How does a protein take hold of a surface that is partly greasy and partly charged? The target here, a SAM-dependent methyltransferase or possibly one domain of it, poses that problem. Its strands offer Met93 and Leu113, and its loops offer Pro111, Leu121, Pro122, Leu123 and Trp127. Among these lie three positive side chains: Arg106 on a helix, and Arg115 and Arg120 in a loop.

The target's sequence is: MRRVSADVPGSRFAAGGADPYTRMLEGGRDGVLQLRRLTNGEIAEEWNFVALGGSADRDDLAALGAAEGPVLDVGCGPGRMVRAAAERSSAAMGIDVSPAAVRRARAEGTPALERSIFDRLPLEGRWRTVLLMDGNIGIGGDPRALLLRCHDLLAPEGRIVVETDADRDLDERSLFTVVDAAGRESDAFPWARAGWRTVVRAARDAGFSGAAHVRSGSRHFVTAAVPRRRPTRTAAPATATAAIQSPASTRG

The binder is a nanobody, whose starting sequence is: EVQLVESGGGLVQPGGSLRLSCTTSTSFFFESTMGWYRQAPGKQRELVASIDLIGFTKYADSMKGRFTISRDNARNTVFLEMNNLTTEDTAVYYCNAKRFTSSPKDEPYWGQGTQVTVSS

The predicted pose of the binder on its target:
């Protein structure tokens, strides 16, 4: 099966066109990015992006909680959640498809890879926490497929933490662009927007257990876990989870 | 072209300490397991220590407790702290790197090596 390059227009968040996301990251300024629905031109969401690249706030820290490492932050941007996890003595790394985001994270010593979650990653099957903050449940335009991939990345009893829309029943998949305050606009890309009831259902469909809604201030999250595996009569693998220093084969 | 730039070798008395450094490019550093091997005269090259992308370490059994590998992400540098050195630690020490995408058949990248000599 041929993989689609991260550079293909319309395959990733905010890519292409006048490239407003890259320009904002490279310019280092506070700014507003808007998610524009291609079909009707309406603004579906608005982000104060530089605040997302700063420090984790109270609600971010509540969502992170006592997350066990290693922690993978999906769509990490400049790396605020990776840094927050590291400050709590959790091993952590981010992934993002934006080269500019990864360069910014790395410039501050924040571990990050320029990769899609759908490509080969280190530590597949051994992550303890996967984060989908800042609407990143929308990556790929299909929350169920995304959560299936997260399930494969996690060890048994590993958790997801997913930030969701405040509209609990929101379930939208569409083509969007990203627009900045100067009117610079990306190419169109597939994206999804989802409320917490939608994410709970998608997590259950993907094989997670214990899916629960958590509110912190005005923000909404879903947490869920990969079910515990029971040892088979022939299995000796409980000690294999202690071999995190020796990367196992990737799932593929 | 990827380069691994080693420093910190030299002559030291038994019981002494040295710190080796290995620096490389930002993109390569954040995508690789980094490590140290050594080769004494007449012997095969052997693993000393390695540290992966996230900071998990592995040591050869004989080095535990005396040697410490660490990574400084801000400087793209891996360090090997060597303590309580003996003449048996005399060897050329090589920085080693392997990208996480490499297959088992791919050769790792090697530094030029730095000489460590422990003698009175």
């Amino acid at each position: 099966m041929r993989r689609v390059s991260a550079d293909v227009p319309g395959s990733r968040f905010a890519a292409g066109g006048a490239d407003p996301y890259t320009r904002m990251l490279e310019g280092g300024r506070d700014g507003v990015l808007q998610l524009r629905r291609l079909t009707n031109g309406e603004i579906a969401e608005e982000w104060n992006f530089v605040a997302l690249g700063g420090s984790a706030d109270r609600d971010d820290l509540a969502a992170l909680g006592a997350a066990e490492g290693p922690v993978l932050d999906v769509g990490c941007g400049p790396g605020r959640m990776v840094r927050a996890a590291a400050e709590r003595s959790s091993a952590a790394m981010g992934i993002d498809v934006s080269p500019a985001a990864v360069r910014r994270a790395r410039a501050e010593g924040t571990p990050a890879l320029e990769r899609s979650i759908f490509d080969r990653l280190p530590l597949e099957g051994r992550w303890r926490t996967v984060l989908l903050m800042d609407g990143n449940i929308g990556i790929g335009g299909d929350p169920r497929a995304l959560l299936l991939r997260c399930h494969d990345l996690l060890a048994p009893e590993g958790r997801i933490v997913v930030e969701t829309d405040a509209d609990r029943d929101l379930d939208e998949r569409s083509l969007f662009t990203v627009v900045d305050a100067a009117g610079r606009e990306s190419d169109a890309f597939p994206w999804a927007r989802a409320g917490w009831r939608t994410v709970v259902r998608a997590a259950r469909d993907a094989g997670f257990s214990g899916a629960a809604h958590v509110r912190s201030g005005s923000r909404h999250f879903v947490t869920a876990a990969v079910p515990r595996r029971r040892p088979t009569r022939t299995a000796a693998p409980a000690t294999a989870t202690a071999a995190i220093q020796s990367p196992a084969s990737t799932r593929g | 072209e990827v380069q691994l730039v080693e420093s910190g070798g030299g002559l030291v008395q038994p019981g002494g300490s040295l710190r080796l450094s290995c620096t490389t490019s930002t993109s390569f550093f954040f995508e690789s397991t980094m490590g140290w091997y050594r080769q004494a005269p007449g012997k095969q090259r052997e693993l000393v220590a390695s540290i992966d992308l996230i900071g998990f370490t592995k040591y050869a059994d004989s080095m535990k407790g005396r040697f410490t590998i660490s990574r400084d992400n801000a400087r793209n540098t891996v360090f090997l702290e060597m303590n309580n050195l003996t003449t048996e630690d005399t060897a050329v020490y090589y920085c080693n790197a392997k990208r996480f995408t490499s297959s088992p058949k791919d050769e790792p990248y090697w530094g030029q090596g730095t000489q460590v000599t422990v003698s009175s």

Residues are numbered sequentially along each chain, without an antibody numbering scheme. All structures are computed, and every verdict on binding is a prediction drawn from a modelled interface, not a measurement. Each variant makes one replacement in the parent, the best binder so far.

Does arginine in place of the binder's Glu31 impair binding? Yes, predicted binding is severely impaired. In the parent, this CDR1 glutamate forms a salt bridge with the target's Arg106, whereas the variant has no reliable placement on the target. Reversing the charge presumably turns an attraction into a repulsion. Glu31 stays.

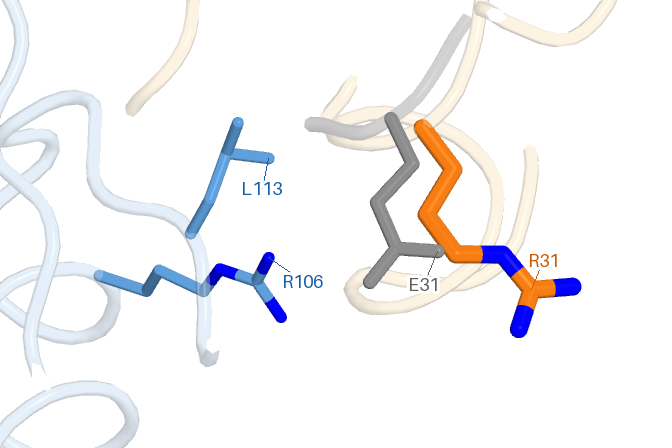
Arginine in place of Glu31, overlaid on the parent's pose near the target's Arg106 and Leu113, with the old side chain gray, the new one orange and target residues blue. Each close-up shows one of several predicted models, with close polar atoms joined by dashes; the description keeps to bonds found in a majority of the models.

How would you describe the impact of lysine in place of Glu31? Strongly negative, most likely. Again the model cannot settle on a bound arrangement. Lysine is slimmer than arginine but is also positive, so it cannot pair with the target's Arg106 either. The shared result suggests that charge matters more here than shape, and the parent is kept.

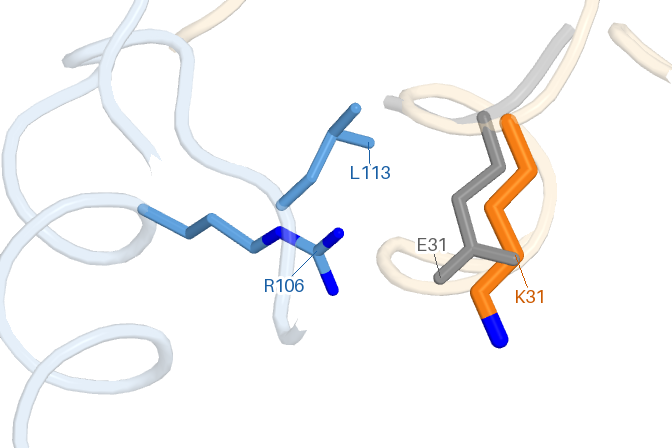
Lysine in place of Glu31, overlaid on the parent's pose beside the target's Arg106 and Leu113.

What happens to predicted affinity with lysine in place of Phe100? It falls steeply. This CDR3 phenylalanine rests against the target's Leu113, Arg115, Leu121 and Pro122, while its backbone hydrogen-bonds to Arg120. With lysine, no trustworthy complex emerges. Losing a broad ring and bringing positive charge near two arginines could both contribute. Phe100 remains.

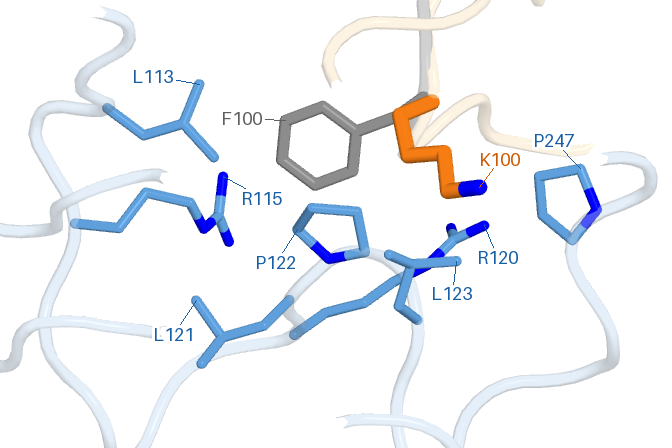
Lysine in place of Phe100, overlaid on the parent's pose among the target's Leu113, Arg115, Arg120, Leu121 and Pro122.

Suppose arginine stood in place of Thr26. Would the nanobody become a poorer binder? Yes, a far poorer one, by prediction. The small, neutral threonine of CDR1 lies against the target's Arg106. The variant cannot be placed with confidence, plausibly because a long, positive side chain crowds and repels that arginine. The replacement is dropped.

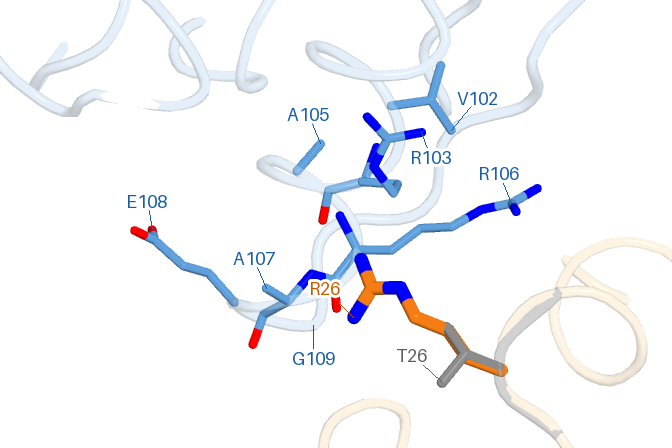
Arginine in place of Thr26, overlaid on the parent's pose near the target's Arg103, Arg106 and Gly109.

Where does the variant with valine in place of Thr101 stand relative to the parent? Far behind in predicted binding. Thr101, in CDR3, hydrogen-bonds to the target's Arg120 through its backbone, which valine could in principle do too, yet the variant finds no dependable pose. The contacts do not explain this, though the lost hydroxyl may help shape the loop. Threonine stays.

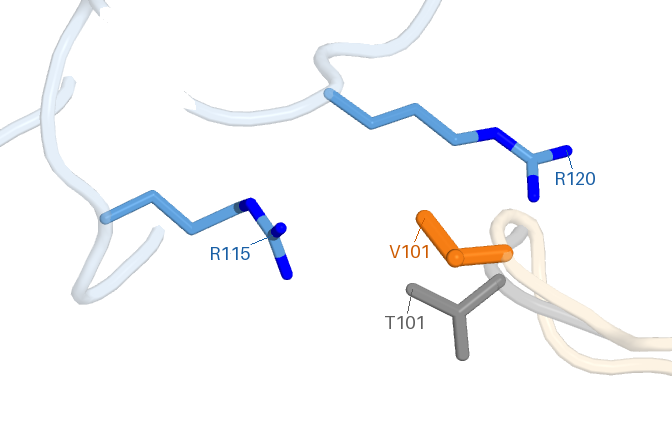
Valine in place of Thr101, overlaid on the parent's pose near the target's Arg115 and Arg120.

Is binding preserved with isoleucine in place of Leu53? No, it is predicted to be greatly reduced. This CDR2 leucine leans on the target's Met93, and with isoleucine the docking becomes uncertain. The two are equally large and similarly greasy, but isoleucine branches closer to the backbone, which may spoil the fit or the loop's conformation. The parent stands.

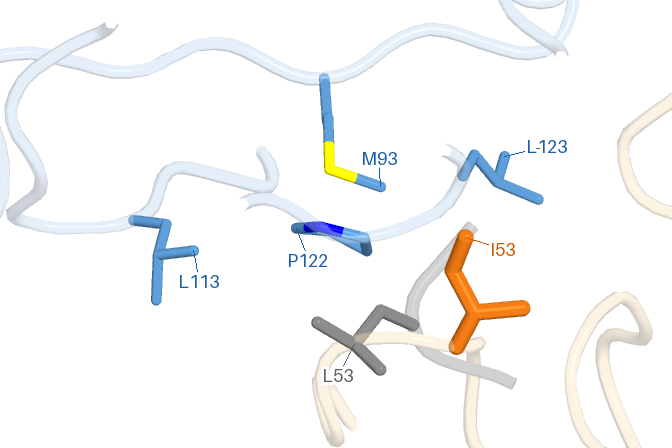
Isoleucine in place of Leu53, with the target's Met93, Leu113, Pro122 and Leu123.

Does tyrosine in place of Phe56 impair binding? No, it improves predicted binding. The CDR2 phenylalanine touches only the target's Ala91, while tyrosine keeps that contact and also reaches Pro70. Aromatic rings sit well against proline, and a hydroxyl probably suits this edge of the hydrophobic patch. This variant becomes the parent.

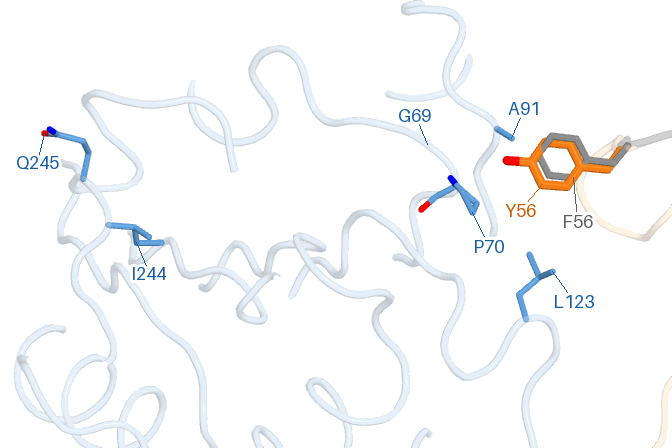
Tyrosine in place of Phe56, with the target's Gly69, Pro70 and Ala91.

What is the impact of valine in place of Leu53? Most likely a heavily negative one. In the current parent, the leucine touches both Met93 and Leu113 of the target, but with valine no convincing complex forms in the model. Valine is shorter and shares isoleucine's early branch, so both results suggest a need for leucine's particular shape. Leu53 is retained.

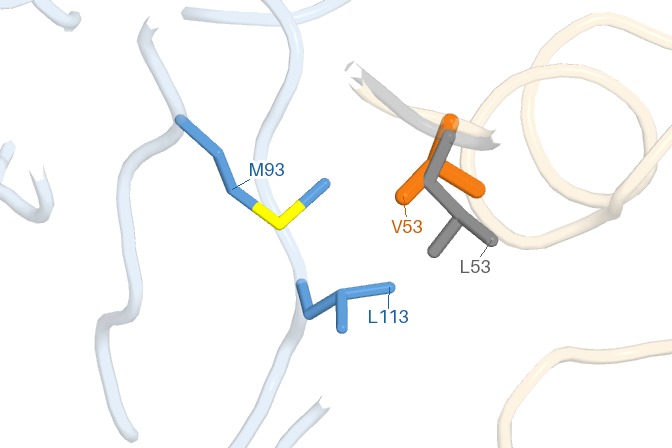
Valine in place of Leu53, overlaid on the parent's pose by the target's Met93 and Leu113.

How does predicted affinity change with tyrosine in place of Phe100? It falls. Tyrosine keeps the ring's contacts with the target's Leu113, Arg115, Leu121 and Pro122. It no longer lies against Arg120, as phenylalanine does in this parent, but it gains a backbone hydrogen bond to that residue and another hydrogen bond to Arg115. Perhaps these bonds fail to repay the cost of taking a hydroxyl out of water. Phenylalanine is kept.

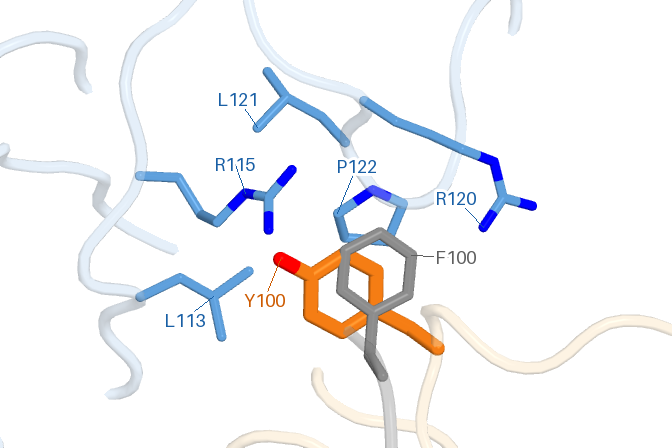
Tyrosine in place of Phe100, with the target's Leu113, Arg115, Arg120, Leu121 and Pro122.

Suppose valine stood in place of Ile54. Would the nanobody bind more poorly? No, it is expected to bind better. Both side chains at this CDR2 position touch the target's Ala91, Met93 and Leu123, but valine trades Pro70 for Trp127. Elsewhere, the binder's Ser102 gains a backbone hydrogen bond to the target's Arg120. Removing one carbon may let the whole binder seat a little differently. Val54 is carried forward alongside Tyr56.

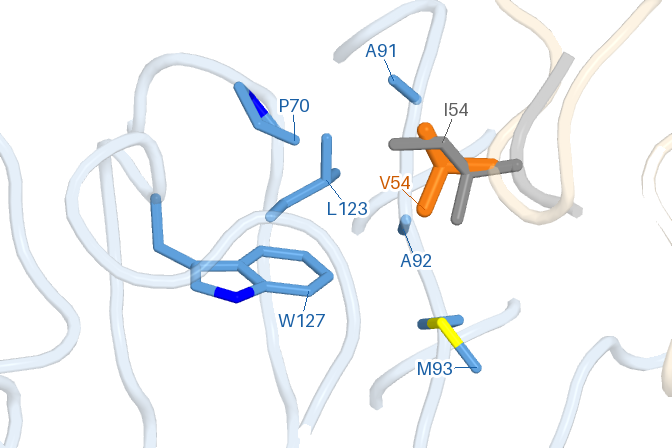
Valine in place of Ile54, with the target's Pro70, Ala91, Met93, Leu123 and Trp127.

Where does aspartate in place of Ser102 leave the binder relative to its parent? Ahead, in predicted binding. This CDR3 position loses its backbone hydrogen bond to the target's Arg120, and the aspartate only grazes that residue, so direct contacts do not account for the gain. A negative charge may be drawn toward the target's arginines from a distance. Asp102 joins the parent.

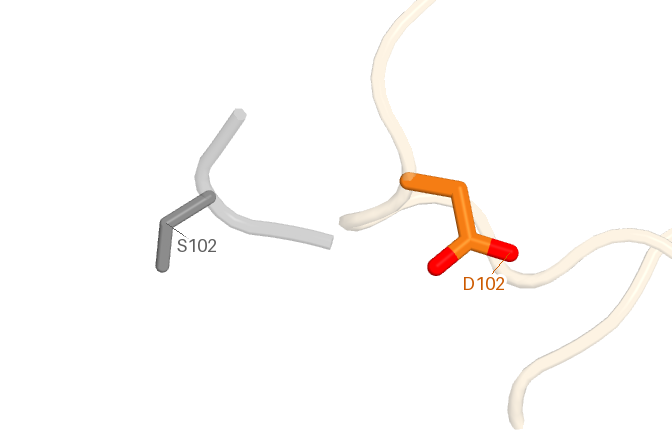
Aspartate in place of Ser102, with the old binder overlaid on the new pose and no target residue close enough to be drawn.

Is binding preserved with tyrosine in place of Asp102? No, the prediction is that it weakens. Where aspartate just brushes the target's Arg120, tyrosine lies against the target's Asp119. The new contact apparently does not make up for what is lost, which fits the idea that negative charge is useful here. Asp102 stays.

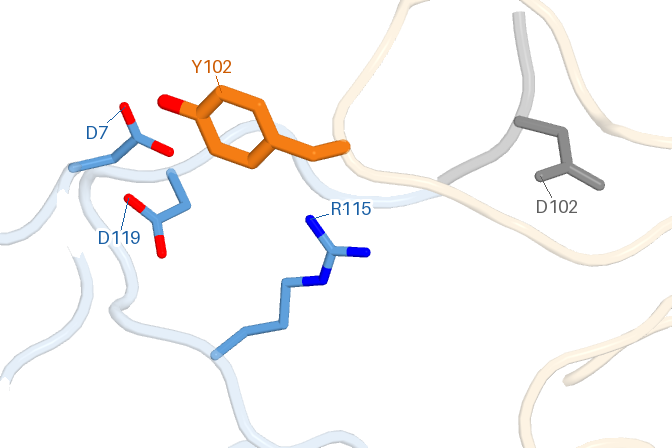
Tyrosine in place of Asp102, with the old binder overlaid on the new pose near the target's Asp7, Arg115 and Asp119.

Does asparagine in place of Asp52 impair binding? Yes, and in the model the loss is large. Both side chains at this CDR2 position make only glancing contact with the target's Leu123, so the contacts offer no explanation. The aspartate might help organize its own loop, or complement the site's positive charge. It remains in the parent.

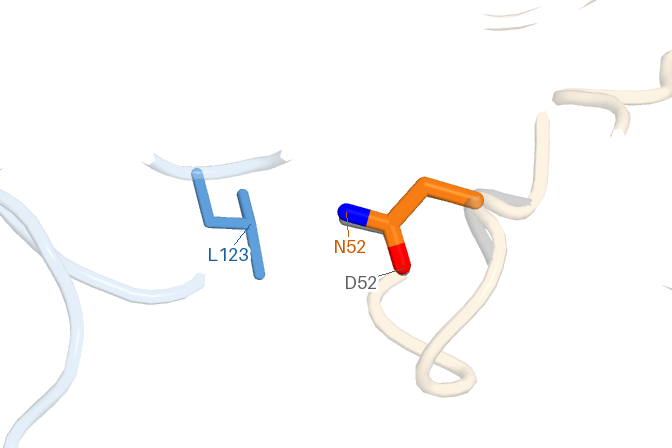
Asparagine in place of Asp52, with the old binder overlaid on the new pose near the target's Leu123.

How would you describe the impact of leucine in place of Phe100? Sharply negative, in all likelihood. The parent's ring spans the target's Leu113, Arg115, Leu121 and Pro122, with a backbone hydrogen bond to Arg120, while the leucine variant has no credible pose. Greasiness alone seems insufficient. Since lysine also loses the pose and tyrosine holds it at a cost, the site appears to prefer a flat, unsubstituted ring. Phe100 is retained.

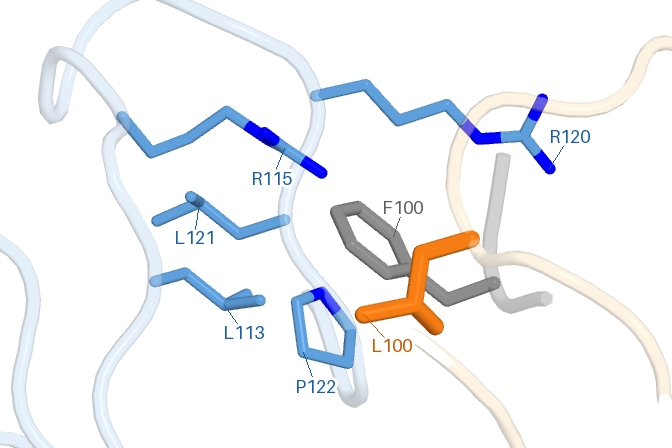
Leucine in place of Phe100, with the target's Leu113, Arg115, Arg120, Leu121 and Pro122.

What becomes of predicted affinity with isoleucine in place of Phe30? It drops a long way. This CDR1 ring covers the target's Arg106, Gly109 and Pro111, and isoleucine misses Gly109. The binder's Leu53 also loses the target's Leu113, and its framework residue Asn73 loses both its contact with Gly109 and its hydrogen bond to that residue's backbone. The ring thus seems to position other parts of the binder, and it stays.

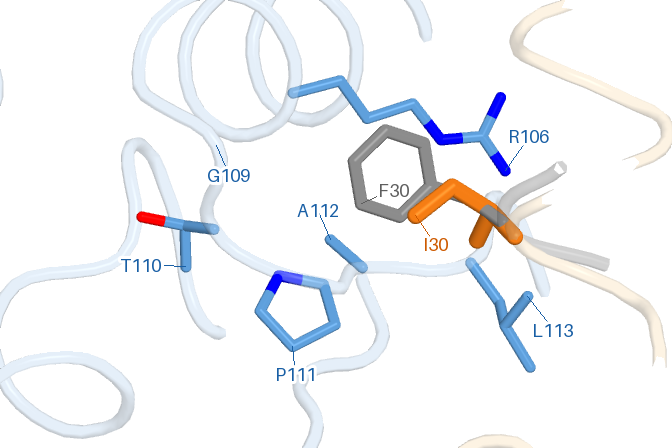
Isoleucine in place of Phe30, with the target's Arg106, Gly109, Pro111 and Leu113.

Suppose isoleucine stood in place of Glu31. Would this be a poorer binder? Yes, it is predicted to be much poorer. The glutamate now touches the target's Leu113 as well as pairing with Arg106. Isoleucine could suit the leucine, but it cannot form the salt bridge, and the model gives no secure placement. With a neutral replacement faring like the two positive ones, losing the acid appears damaging even without repulsion. Glu31 is kept.

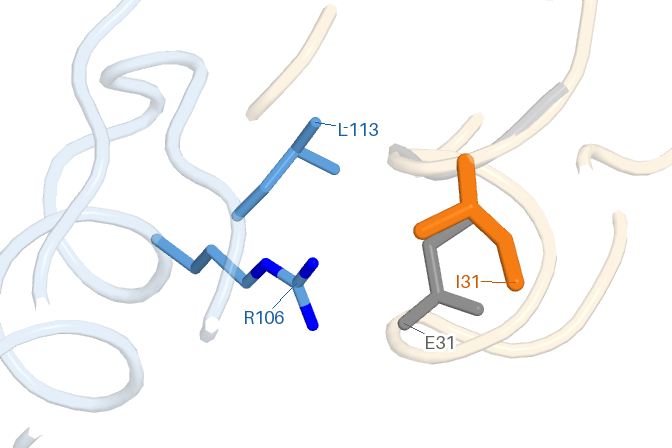
Isoleucine in place of Glu31, overlaid on the parent's pose beside the target's Arg106 and Leu113.

The best design overall carries valine in place of Ile54, tyrosine in place of Phe56 and aspartate in place of Ser102. Its predicted binding is far better than the starting nanobody's, and its interface is modelled with confidence. In this complex, the binder's Tyr56 also hydrogen-bonds to the backbone of the target's Gly69.

Its sequence is: EVQLVESGGGLVQPGGSLRLSCTTSTSFFFESTMGWYRQAPGKQRELVASIDLVGYTKYADSMKGRFTISRDNARNTVFLEMNNLTTEDTAVYYCNAKRFTDSPKDEPYWGQGTQVTVSS

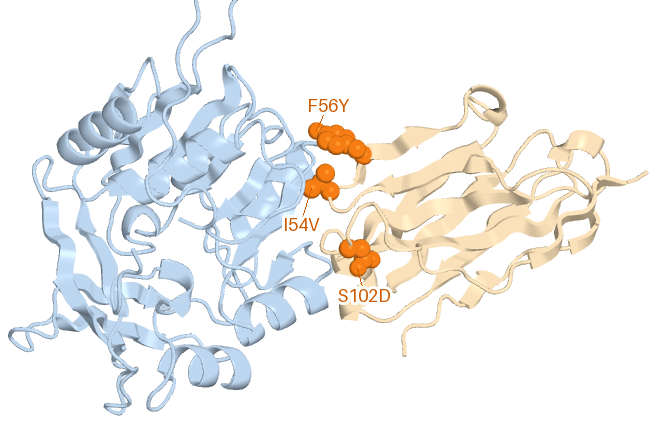
The whole final complex, with the target pale blue, the binder pale orange and the side chains that differ from the start as orange spheres.

What, then, does this target want? Around its Arg106, the predictions favor a binder with glutamate at 31 for the salt bridge, the small threonine at 26, and phenylalanine at 30, with Asn73 meeting the target's Gly109. On the hydrophobic patch around its Met93, they favor leucine at binder position 53 and the compact valine at 54, with tyrosine at 56 reaching the target's Pro70. Along the stretch from its Leu113 to Pro122, they favor phenylalanine at binder position 100, followed by threonine at 101. Aspartates are preferred at 52 and 102, although neither makes much direct contact.

The predictions argue against positive side chains at binder positions 26, 31 and 100, against removing the acids at 31, 52 and 102, and against trading the rings at 30 and 100 for aliphatic side chains. They also warn against assuming that a similar residue will serve: isoleucine or valine at 53, tyrosine at 100 and valine at 101 all weaken modelled binding.